Scientist: The target is pyridoxine 5'-phosphate oxidase from Corynebacterium: MTLATVGEDGYPRTRTVNVNGVRDDGGVLFHTDARSRKVRDIDAGGKASLTVLTTDSSRQVTVIGDVARADEETERTVYAGQPRYLQLLAWLNDRGLAQEDRTERRRRWAQFDRDNPDLAEQDPPSTWAVFAVVPREYLFWEGDDEGPSRRVRYTRTSDGWETEILPG

The starting binder is: SPDEEPAAYLPALQLRVELALFAESREEARAYARRIRRDIRRMERRYRGNPEVMADVARMKRYVREELRGV

Predicted complex (target, then binder):
Amino acid sequence: MTLATVGEDGYPRTRTVNVNGVRDDGGVLFHTDARSRKVRDIDAGGKASLTVLTTDSSRQVTVIGDVARADEETERTVYAGQPRYLQLLAWLNDRGLAQEDRTERRRRWAQFDRDNPDLAEQDPPSTWAVFAVVPREYLFWEGDDEGPSRRVRYTRTSDGWETEILPG
Amino acid sequence: SPDEEPAAYLPALQLRVELALFAESREEARAYARRIRRDIRRMERRYRGNPEVMADVARMKRYVREELRGV
């Protein structure tokens, strides 16, 4: 999934994040390192856009909304649900280790892995952050190899959602 | 209430279907599908007396059946 944020300089920036689920209120969850630029952009502006493309590229969804940090319970739940590799990465993805050569990075990874067999049962590192993008707009795109593509836009209103069908 | 359950409304359901199609593992796809089916049942109970919502739910059920076949 591609996440777009806007910093204080007014420029948009994109990067890849993983979708961690969708809350009952429609908030789209993703995890990130709290020290990252995307978090600074979110803190400054509180707005984000997400784009998801299916593996066969026949469908795309874009979500635009307000973004805020999820609560600590959600952060713990999302962390505990990650593959072990991503839990290890949450602890070991730092600038200092990134300066080391591949042999040393692998050595420290293996050491930390051995030393922490119960990592999923521990609290995440303080740099583990989960955010929710609360949708104000959805844009669903459907491709067609034999005819025109089409879009459907949902825009939040006070009473629900307004729907608009658009050419692709 | 509808204001407190925006995730049960149609665009949120459609997003979950797209995420199930994006899923890299069968386990992840099945987790989305279980949630989608649960949300459809909640909408059917909540909006039974509303023909416009129920028509939209019926369209979404057909969409889910076709797109998530075997999931």

Colleague: All structures and binding effects here are predictions, and none of these binders has been made or tested.

Scientist: Should I expect A12→R to boost binding?

Colleague: Yes, a boost is predicted. In the binder's first helix, A12 only grazes target Y138. Arginine reaches target G26, and binder R16 gains a salt bridge to target D24. Length and positive charge plausibly suit this acidic loop. This becomes the reference, the design to beat.

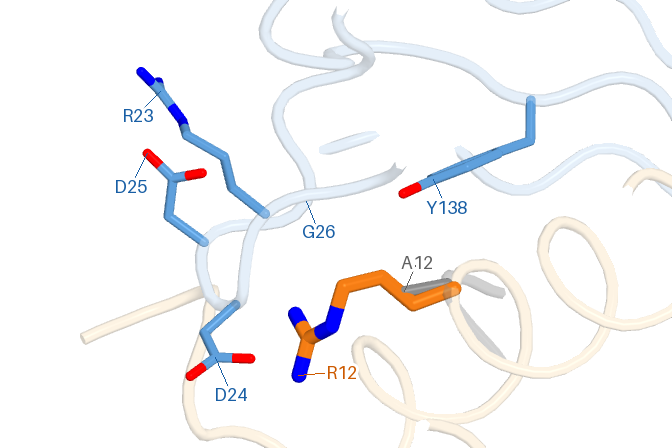
A12→R beside target D24, D25, G26 and Y138, with the old side chain gray, the new orange and target residues blue. These views use one predicted model apiece and draw its polar contacts as dashes; the discussion ignores those that don't recur across predictions.

Scientist: With A8→L, R12→M and E28→L, is binding tighter or looser?

Colleague: Looser, by prediction. L8 extends its first-helix contact beyond target W161, and M12 lies against target V22, D24 and G26. L28, in the second helix, has no lasting contact. Losing the charge at 12 may hurt, but the mutations aren't separated.

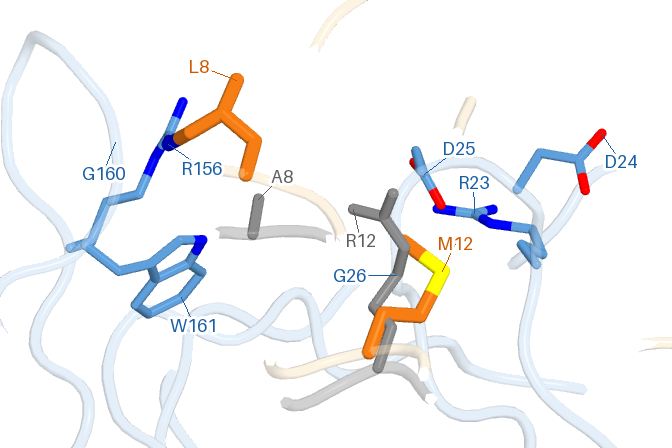
R12→M and A8→L near target D24, G26, R156 and W161.

Scientist: Explain what E18→D, E24→N and Y32→R do together.

Colleague: They enhance predicted binding and are carried forward. Shortening first-helix E18 costs its salt bridge to target R59. However, loop position 24, previously unengaged, now hydrogen-bonds to the backbone of target G81, and second-helix position 32 trades contact with target G21 for a bond to the N20 backbone. These bonds may explain the gain.

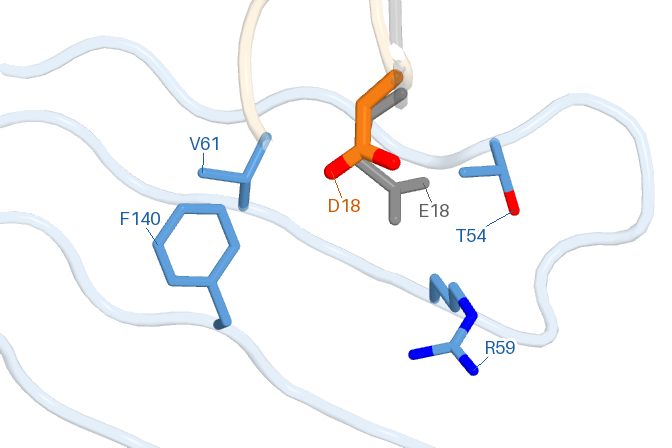
E18→D near target R59, V61 and F140.

Scientist: Should I expect D18→S to help?

Colleague: Yes, a gain is likely, and serine stays. Both residues merely brush target V61 and F140, but binder L19 gains contact with target V22 and V28. A small, uncharged residue may sit more easily beside this hydrophobic surface.

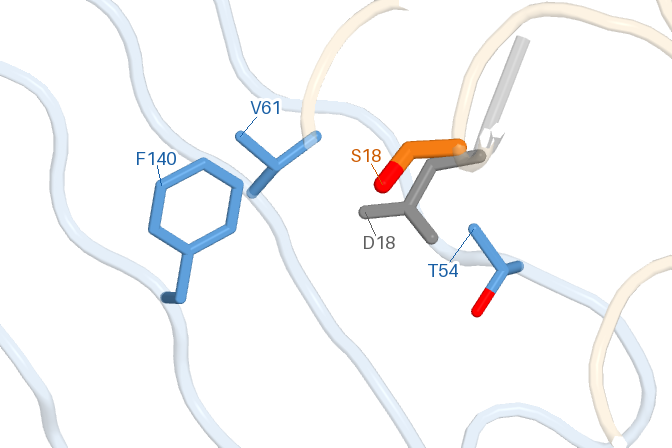
D18→S near target T54, V61 and F140.

Scientist: Does the trial of P11→R, L15→I and L19→W bind more tightly than the reference?

Colleague: Far more loosely, in the model, and in a different pose. Along the first helix, position 11 leaves target Y138, position 15 moves from target valines toward Y154 and W161, and W19 takes over V61, V63 and Y138. Tryptophan may be too bulky for the original site, though any of the three could contribute.

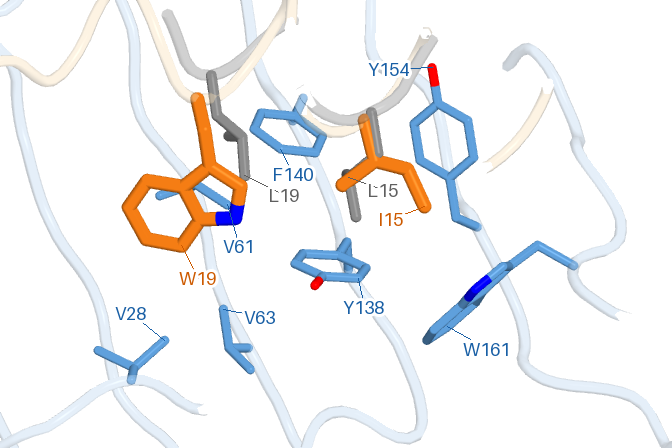
L19→W and L15→I near target V28, V61, V63 and Y138, with the old binder laid onto the new pose.

Scientist: What does R32→F do?

Colleague: It severely impairs predicted binding. Phenylalanine cannot replace arginine's hydrogen bond to the target N20 backbone and finds no stable partner. Binder N24 also loses its bond to target G81, suggesting that R32 steadies more than its own contact.

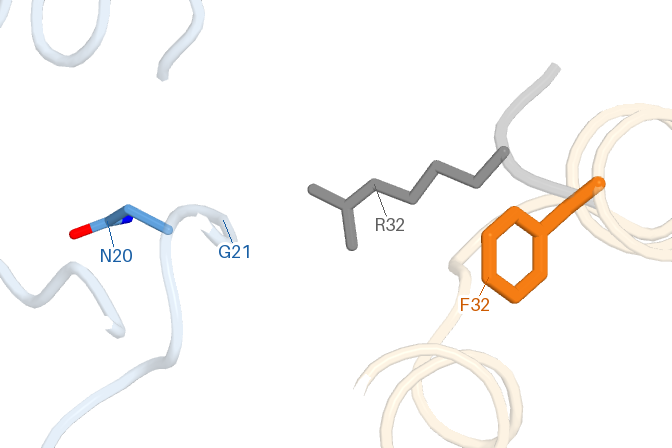
R32→F beside target N20 and G21.

Scientist: Should I expect a boost from A7→V, R16→L and N24→T?

Colleague: No, expect a steep decline. In the first helix, V7 meets target W161 and L16 still touches target V22, but T24 loses the bond to target G81. The pose shifts, and binder L19 leaves target V22 and V28. No single mutation can be blamed.

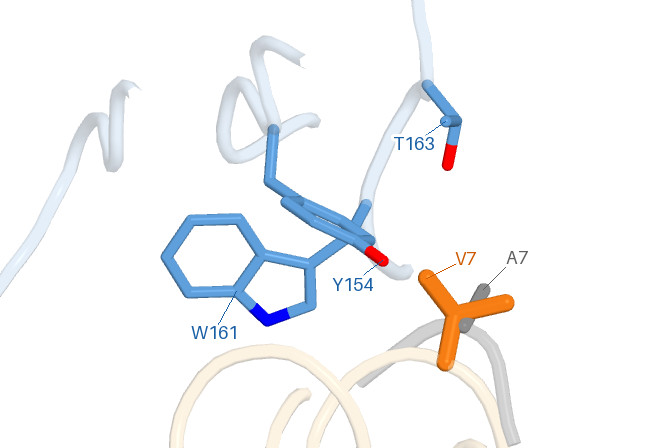
A7→V near target Y154, W161 and T163.

Scientist: Is E67→D tighter or looser?

Colleague: Neither; it should bind about as well, so the reference stands. This third-helix residue keeps its salt bridge to target R59 while losing packing against R59 and T54. Either acid apparently serves.

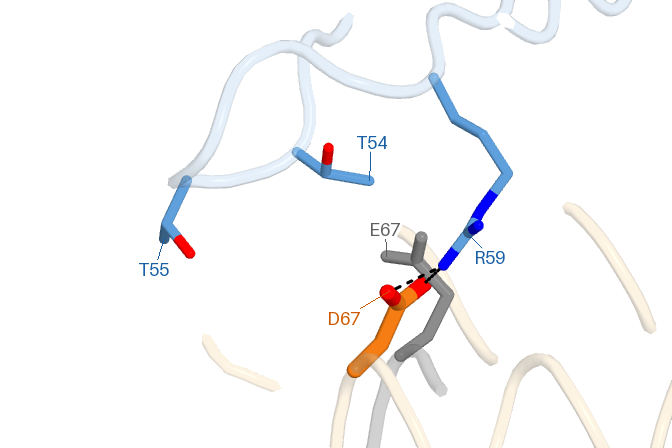
E67→D near target T54, T55 and R59.

Scientist: Explain what R62→W does.

Colleague: It weakens predicted binding. In the third helix, R62 pairs with target E142 despite lying near the positive target R59. Tryptophan only skims R59 and cannot form that salt bridge, which probably outweighs any relief from repulsion.

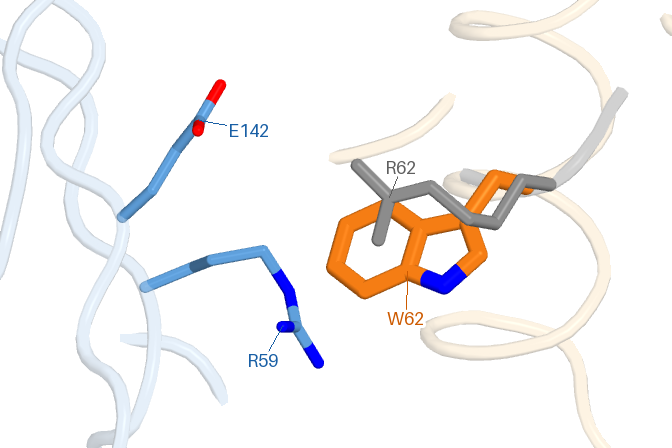
R62→W beside target R59 and E142.

Scientist: Should I expect A7→D, R16→E and R32→K to improve binding?

Colleague: No, a large drop is predicted, with a shifted pose. D7 bonds to the target W161 backbone and E16 stays on target V22, but K32 loses the bond to target N20. Lysine may lack arginine's reach, and E16 brings negative charge toward the acidic loop; their shares are unclear.

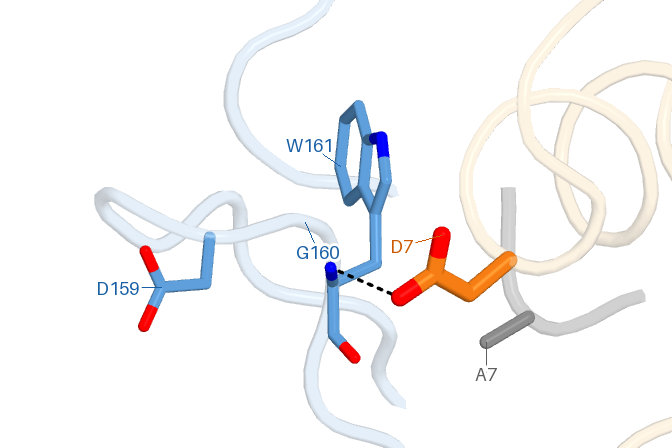
A7→D near target D159, G160 and W161.

Scientist: Does L19→Q tighten or loosen binding?

Colleague: It loosens it greatly, by prediction. Leucine nestles among target V19, V22, V28 and V52. Polar glutamine abandons them for target G21 and a hydrogen bond to the N20 backbone, and the pose shifts. That bond seems a poor trade for hydrophobic packing.

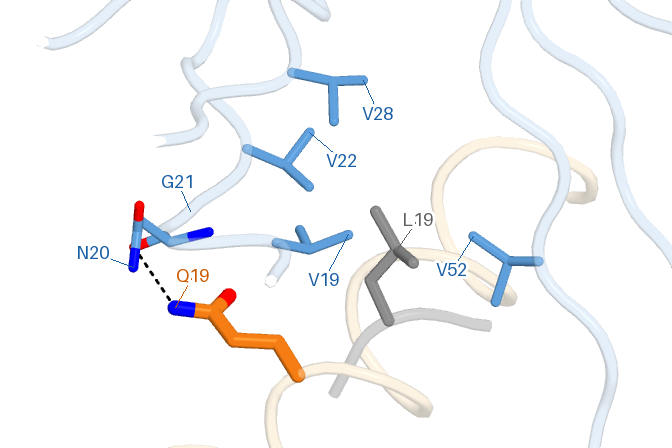
L19→Q near target V19, N20, V22, V28 and V52.

Scientist: And what does L19→A do?

Colleague: It sharply impairs modelled binding. Alanine touches target V19 and G21 but misses the other valines, and the binder shifts again. Being nonpolar is apparently insufficient without the size to fill the site.

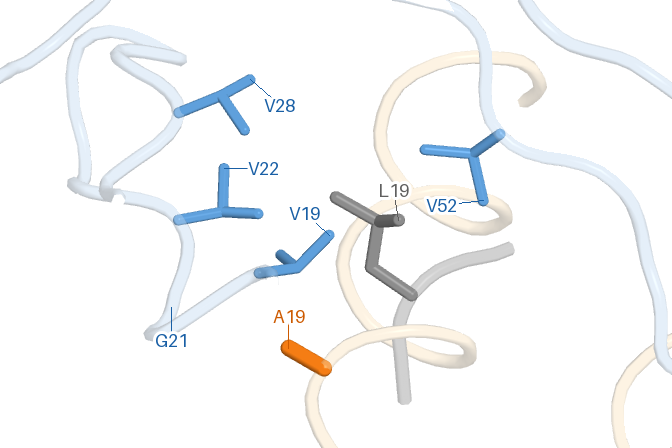
L19→A near target V19, V22, V28 and V52.

Scientist: Should I expect P2→L, L21→R and Y63→L to boost binding?

Colleague: Yes, a boost is likely, and this becomes the reference. Loop positions 2 and 21 have no persistent target contact before or after, and third-helix position 63 rests against target R59 either way. Binder E67 gains a bond to the target T55 backbone, but the contacts don't reveal which mutation helps.

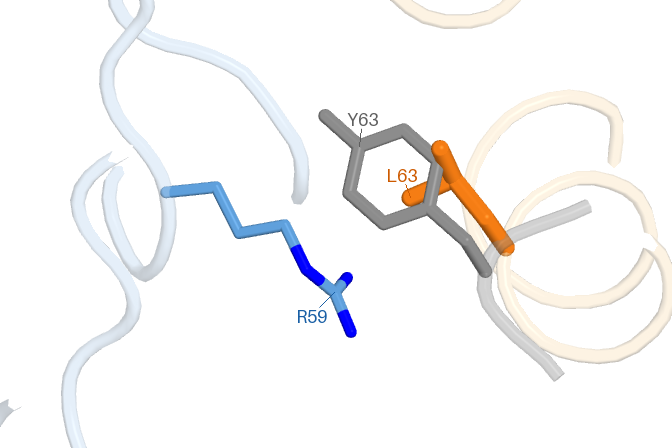
Y63→L beside target R59.

Scientist: Is A7→E tighter or looser than that?

Colleague: Neither; predicted binding is about equal, and alanine stays. Both residues barely reach target Y154 and W161, so this peripheral position seems to tolerate a charge.

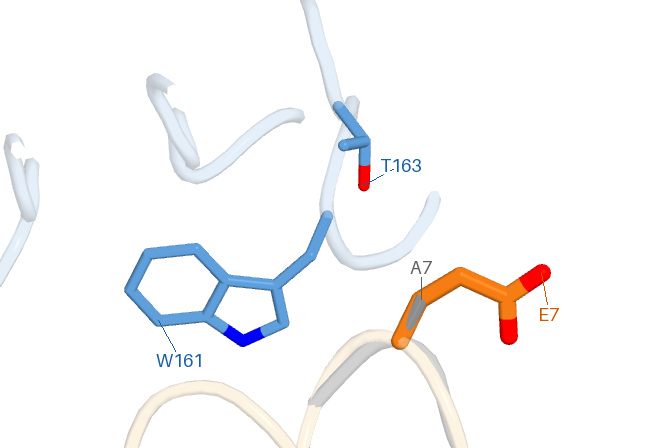
A7→E near target W161 and T163.

Scientist: Explain what A7→E, S18→D and E66→R do together.

Colleague: They impair predicted binding. E7 remains peripheral, and D18 gains a salt bridge to target R59. In the third helix, E66 pairs with target R59 while lying near the like-charged target E142; arginine reverses those relationships. Binder E67 loses its bonds to target T54 and T55. Since A7→E alone is neutral, suspicion falls on the other two.

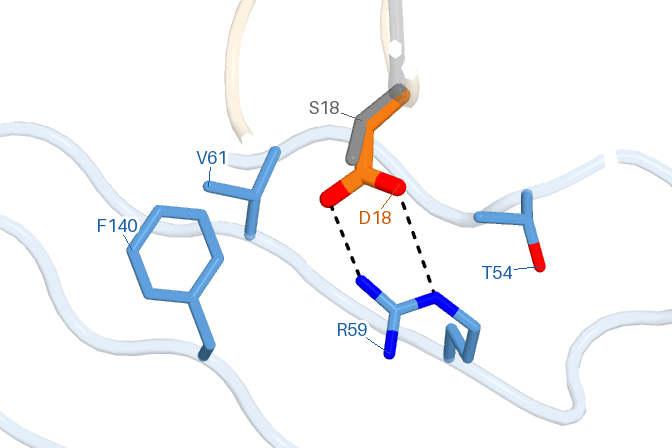
S18→D near target T54, R59, V61 and F140.

Scientist: Should I expect S18→D alone to help?

Colleague: No, expect a decline. Where serine only grazes target T54 and V61, aspartate presses against both and pairs with target R59. The added contacts don't explain the loss; perhaps shielding a charge from water costs more than the pairing repays. Serine is again favored over aspartate.

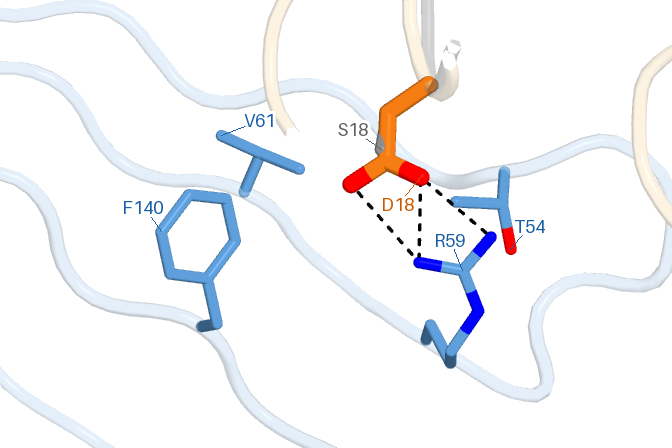
S18→D alone near target T54, R59, V61 and F140.

Scientist: Which design is best overall?

Colleague: The one carrying P2→L, A12→R, E18→S, L21→R, E24→N, Y32→R and Y63→L. It is predicted to bind far better than the start, with a confidently modelled interface: SLDEEPAAYLPRLQLRVSLARFANSREEARARARRIRRDIRRMERRYRGNPEVMADVARMKRLVREELRGV

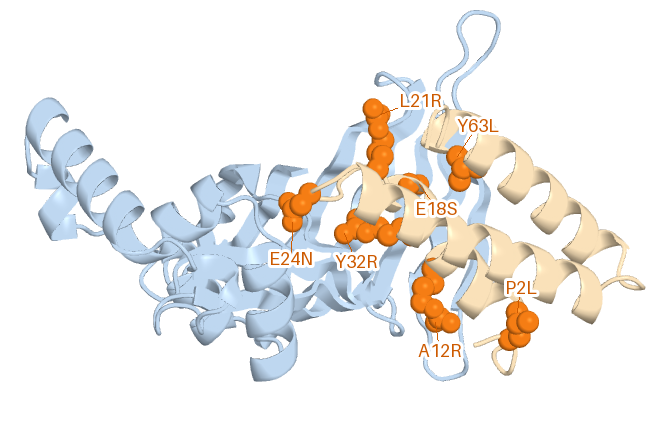
The final complex, with the target pale blue, the binder pale orange and side chains that differ from the start as orange spheres.

Scientist: What does this target want from a binder?

Colleague: The predictions favor a hydrophobic core, with binder L19 among the target valines, L15 against target V22, V28, V63 and Y138, and P11 against the target's aromatic rings. Around it, they favor R12 at the acidic loop, R32 bonding to target N20 and a small, neutral serine at 18. N24 bonds to target G81, though its contribution is never isolated. In the third helix, they favor R62 facing target E142 and acids at 66 and 67 near target R59 and T55.

They disfavor shrinking L19 or making it polar, putting aromatics at 32 or 62, and adding aspartate at 18 just for a salt bridge.